Shaping a minibinder against a SnoaL-like protein

The starting design is a 63-residue minibinder whose two helices, joined by a loop, lie against a SnoaL-like domain-containing protein, perhaps just one domain of it. All structures and binding effects here come from computation, not measurement.

Target sequence: MSDQPTAEAPIDYDRLMQANLTQVFGEHDAEKRLAAITTLYAPDAVLNEPERTAKGHAEINDAVSELLATLPPDFAFRAQGPAMGHHGIGILRWGSGPRDGASVVDGMDIAHFQGGVIHSLTVFLIAKP

Starting binder: MDFLEYLAEQILELIIEIVDLLRNGRSPDDPGPSPEDRREALRKAFRRLRRAFRLFVLIYARQ

On the binder's first helix, F3 rests against target P72, F75 and V104, while Y6 hydrogen bonds to the backbone of target L71. The second helix presents a run of arginines: R47 and R48 meet target E66, and R50, R51 and R54 gather around target E51. Farther along, binder L55, L58 and R62 reach target V105, L125 and A127.

Each variant is built from, and compared with, the best design so far. Swaps always refer to binder residues.

Q: Is D30Y+R51I+L58F a gain, a loss or neutral for predicted binding?

A: A gain. On the second helix, R51I gives up salt bridges to target E49 and E51 but keeps contact with target L67 and T70, which plausibly suit a compact hydrophobic side chain. The larger F58 adds target I126 to its neighbors L125 and A127. Binder R48 gains a hydrogen bond to target T70, and binder R54 loses its salt bridge. Y30, in the loop, has no lasting contact. The credit cannot be divided, and all three swaps carry forward.

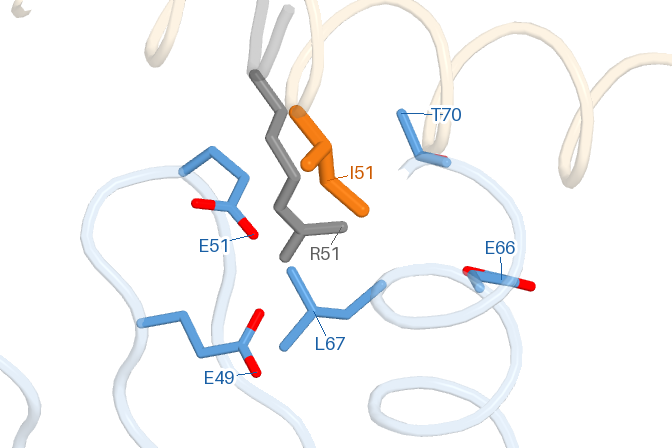
R51I beside target E49, E51, E66, L67 and T70, with the old side chain gray, the new one orange and target residues blue. Dashes in these pictures mark polar contacts in a single prediction; the text follows the consensus of the predictions, so the two can differ.

Q: Does F3L+R47K+R62E raise predicted binding?

A: It doesn't; it lowers it sharply. The ring of F3 spans target L71, P72, F75, V104 and V105, whereas leucine reaches only P72 and F75, probably underfilling this hydrophobic patch. K47 keeps the salt bridge to target E66, and E62 adds a hydrogen bond to the backbone of target K128. Binder Y6 and R48, however, lose hydrogen bonds to the target.

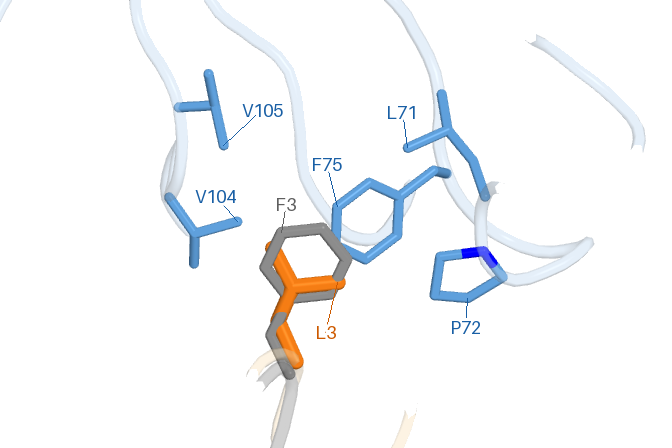
F3L with target L71, P72, F75, V104 and V105.

Q: Would Q10K+K44A+R48K be a step backward in the model?

A: No, more like standing still. R48 hydrogen bonds to target T70 and the backbone of A69; lysine retains only the contact with target E66. Meanwhile, binder K10 settles against target T70 and binder Y6 bonds to its backbone, which may compensate. Position 44 only grazes the target either way. The swaps are not kept.

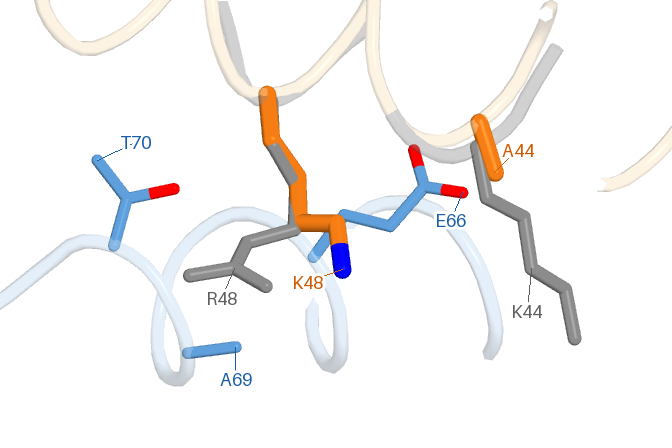
R48K and K44A near target E66, A69 and T70.

Q: How should D37E+F53R+R62Q be labelled: predicted gain, loss or neutral?

A: Gain. Near the end of the second helix, Q62 stays against target A127 and adds a hydrogen bond to the backbone of K128. Removing a positive charge near that lysine may also help. R53 brings one to the fringe of target E51, and binder R54 regains its salt bridge there, though binder I51 and I59 each shed a contact. Position 37 remains off the interface. All three swaps are kept, their separate effects unknown.

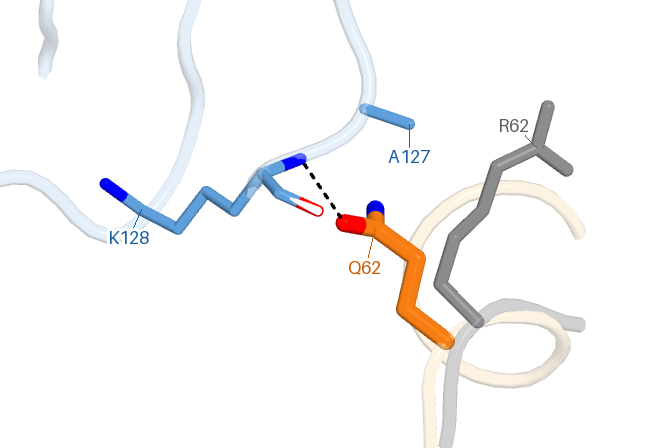
R62Q beside target A127 and K128.

Q: Is Y6W+R48S+L49I expected to raise binding?

A: No, it is expected to lower it greatly, and the model cannot place the binder reliably. Previously, Y6 bonded to the backbone of target L71, R48 held target E66, A69 and T70, and L49 had no regular partner. Serine is probably too short to replace arginine, but there are no dependable new contacts to check.

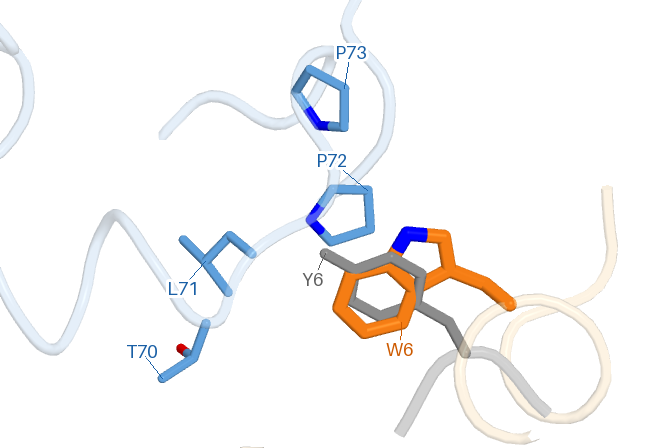
Y6W with target T70, L71, P72 and P73.

Q: Would R48N+I51D set this binder back?

A: Yes, predicted binding worsens drastically, leaving no trustworthy pose. Asparagine lacks the reach and charge of R48. Aspartate puts a negative charge where I51 lay against target L67, T70 and the acidic E66. Either change could account for the result.

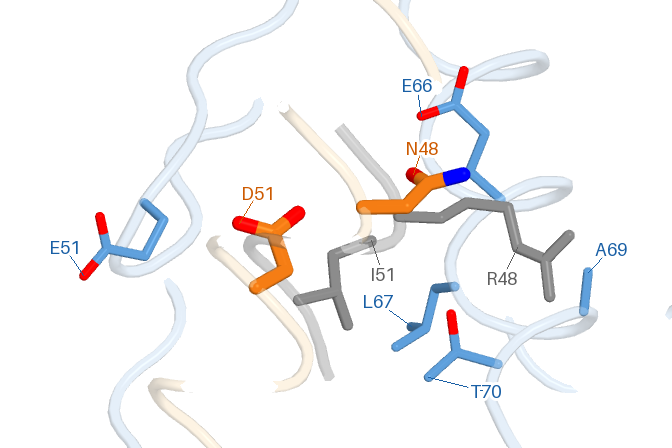
I51D and R48N near target E51, E66, L67, A69 and T70.

Q: Gain, loss or neutral: what is predicted for K44R+R48H?

A: A large loss, with the binder's placement uncertain. K44 lies against target E66, and arginine preserves its charge. Histidine at 48 is the likelier culprit: shorter than arginine and mostly uncharged, it seems ill suited to reaching both target E66 and the A69 backbone.

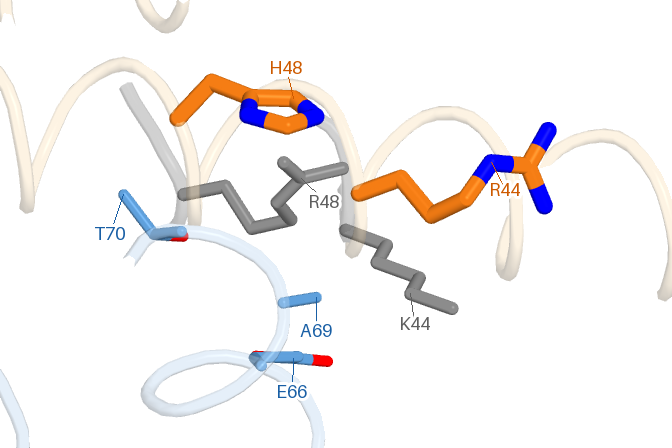
R48H and K44R laid onto the earlier design's pose, by target E66, A69 and T70.

Q: Does F3L+Y6W+R50Y strengthen modelled binding?

A: It doesn't; it weakens it. L3 again loses target L71, V104 and V105. W6 covers more of the neighboring target loop, adding P73 and moving its backbone hydrogen bond from L71 to T70. Y50 loses the arginine's faint touch on target E51, and binder R54 loses its salt bridge. Both variants with leucine at 3 have fallen behind, suggesting the ring matters.

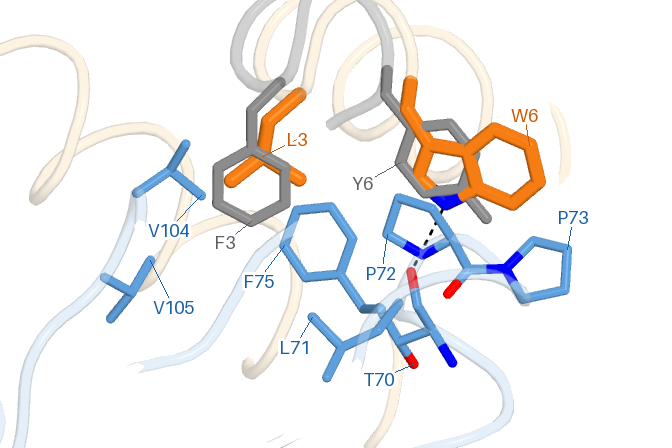
F3L and Y6W against target T70 to P73, F75, V104 and V105.

Q: Would F3W+Y6F+A52K be a predicted step backward?

A: Yes, a long one, and the binder shifts position. W3 leaves target L71, V104 and V105 for D74, G97 and P98, perhaps being too bulky for the original spot. F6 has no hydroxyl and loses the bond to target L71. Binder K52 gains a hydrogen bond to the backbone of target T70, and binder R50 a salt bridge to target E51, but binder R48 lets go of target E66 and A69.

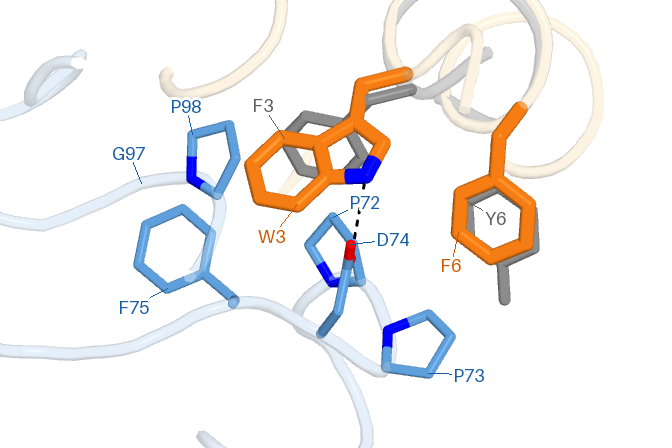
F3W and Y6F, with the old binder laid onto the new pose, near target P72 to F75, G97 and P98.

Q: Does R54Q+Q62F count as a computed gain, a loss or neutral?

A: A loss. Q54 still lies against target P50 and E51 but has no charge for the salt bridge. F62 still meets target A127, but its ring cannot hydrogen bond to the K128 backbone. Both swaps keep their packing while giving up a polar link, a likely reason for the decline.

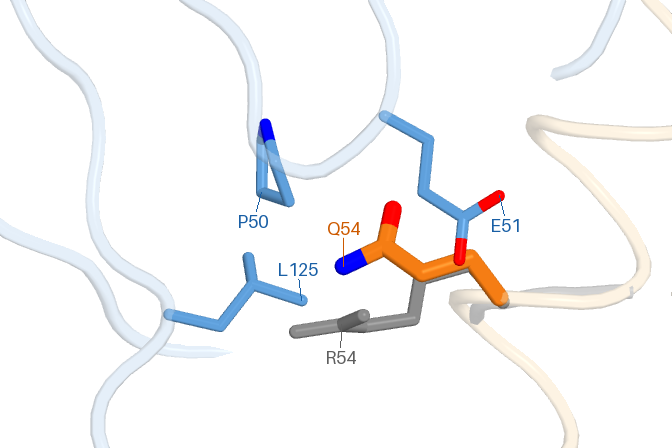
R54Q beside target P50, E51 and L125.

Q: Does Y6W+G32D raise predicted binding?

A: It does. W6 extends across target L71, P72 and P73 and bonds to the backbone of T70 instead of L71. A broad indole ring suits proline surfaces and brings its own hydrogen bond donor. Position 32, in the loop, stays clear of the target, so tryptophan is the likelier cause, and the earlier setbacks with it may stem from the accompanying swaps. Both changes carry forward.

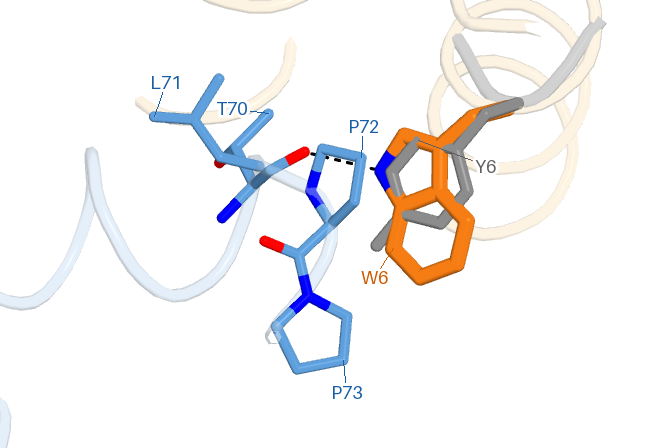
Y6W against target T70, L71, P72 and P73.

Q: Would W6Y+L12G+D29R move the design backward?

A: Yes, modelled binding worsens. Tyrosine returns to the backbone of target L71 and gives up P73. Neither position 12 nor 29 has a steady partner on the target, although glycine could loosen the first helix.

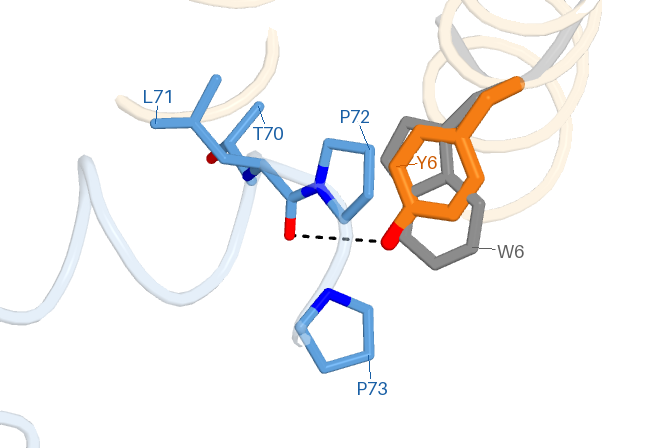
W6Y with target T70, L71, P72 and P73.

Q: Is W6Y+R26G+R48K a gain, a loss or neutral in the prediction?

A: A loss. Y6 again gives up target P73. K48 touches target E66 and T70 but lacks arginine's hydrogen bonds to A69 and T70, so both swaps loosen the hold on the same stretch. Loop position 26 is off the interface before and after.

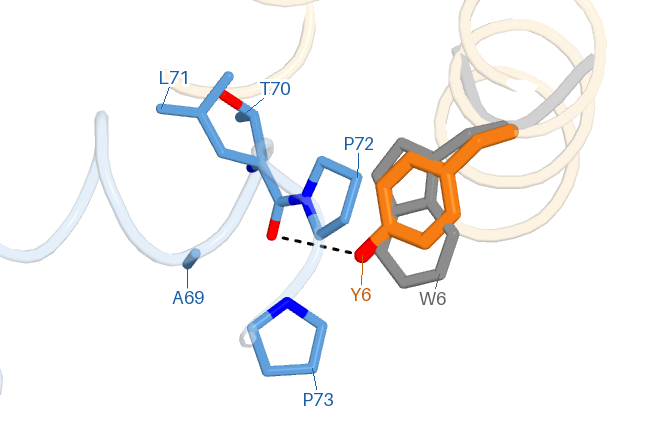
W6Y near target A69, T70, L71, P72 and P73.

Q: Does K44N+R48V+R54N improve expected binding?

A: It doesn't; it reduces it severely, and no reliable pose emerges. Long, positive side chains that met target E66 (from 44 and 48) and target E51 (from 54) become short and neutral. That probably fits this acidic surface poorly, and valine's side chain cannot hydrogen bond at all.

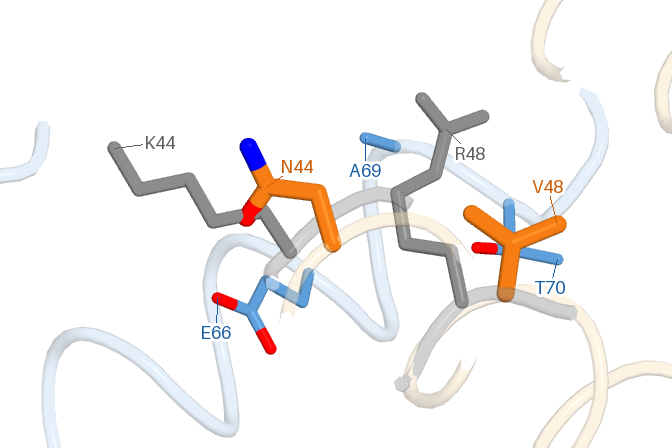
R48V and K44N laid onto the earlier design's pose, by target E66, A69 and T70.

Q: Would S34T+R48S+R54M be a step backward?

A: Yes, predicted binding falls steeply, again without a dependable placement. Loop residue S34 had no regular target contact, and methionine removes the charge beside target E51. The recurring feature is position 48: every variant with something shorter than lysine there has lost its pose, though always alongside other swaps.

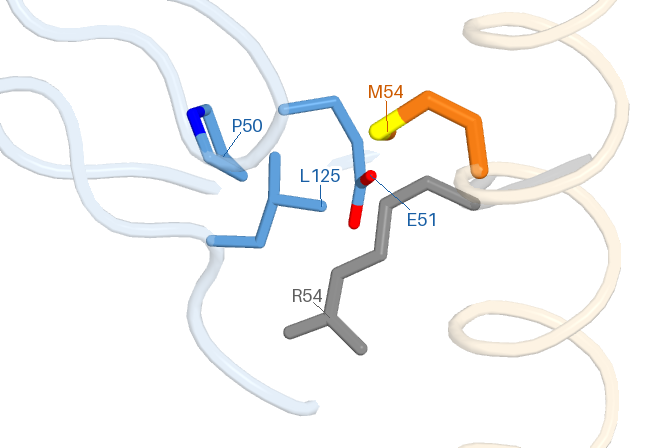
R54M laid onto the earlier design's pose, near target P50, E51 and L125.

Q: Which label fits W6Y+K44A: predicted gain, loss or neutral?

A: Loss. Tyrosine once more forfeits target P73, and alanine only brushes target E66, where lysine lay against it. K44A was part of a neutral variant earlier, which points toward position 6, although the lysine's contact was weaker in that comparison.

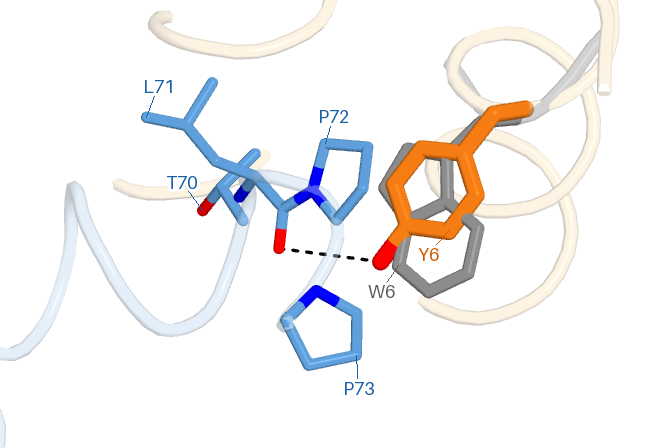
W6Y beside target T70, L71, P72 and P73.

Q: Does W6Y+R48K raise computed binding?

A: It doesn't; it lowers it greatly. Y6 loses target P73 and the T70 backbone bond, while K48 loses the hydrogen bonds to target A69 and T70. Lysine's earlier neutral showing may have depended on help from binder K10. The contacts do not explain why this pair fares worse than it did with R26G included.

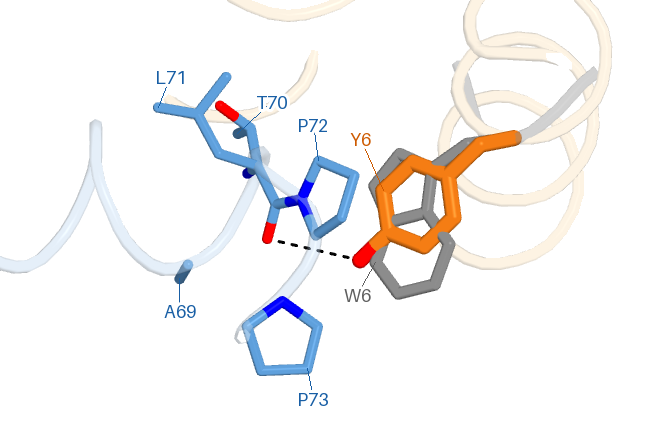
W6Y with target A69, T70, L71, P72 and P73.

The best design overall carries Y6W+D30Y+G32D+D37E+R51I+F53R+L58F+R62Q. It is predicted to bind far better than the start, with a confidently modelled interface.

Final binder: MDFLEWLAEQILELIIEIVDLLRNGRSPDYPDPSPEERREALRKAFRRLRIARRLFVFIYAQQ

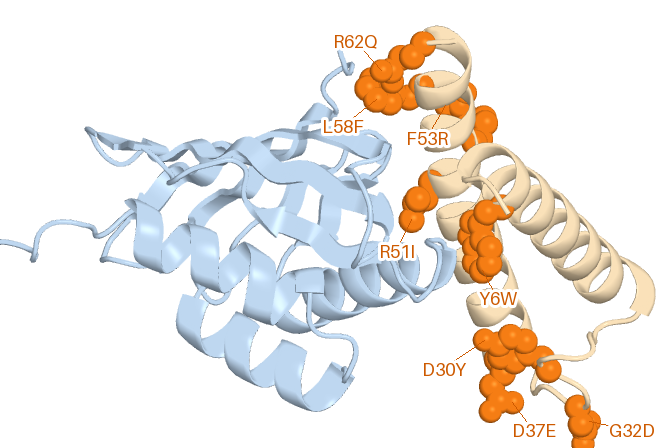
The final complex, target pale blue and binder pale orange, with side chains that differ from the start as orange spheres.

What this target wants must be inferred from swaps made in groups. On the binder's first helix, the predictions favor phenylalanine at 3 for the patch around target F75 and V104, and tryptophan at 6 for the T70 to P73 stretch. On the second, they favor arginine at 48, bonding to target A69 and T70, and hydrophobic residues at 51 and 58: isoleucine against target L67, phenylalanine against target L125 to A127. Long, positive side chains suit binder positions 44 and 47 near target E66, and 53 and 54 near target E51. Glutamine at 62 supplies a bond to the target's K128 backbone.

The predictions argue against leucine or tryptophan at 3, a smaller ring at 6, aspartate at 51, removing the charge at 54 and, above all, a short side chain at 48. The retained swaps at 30, 32 and 37 make no steady contact and may simply be passengers.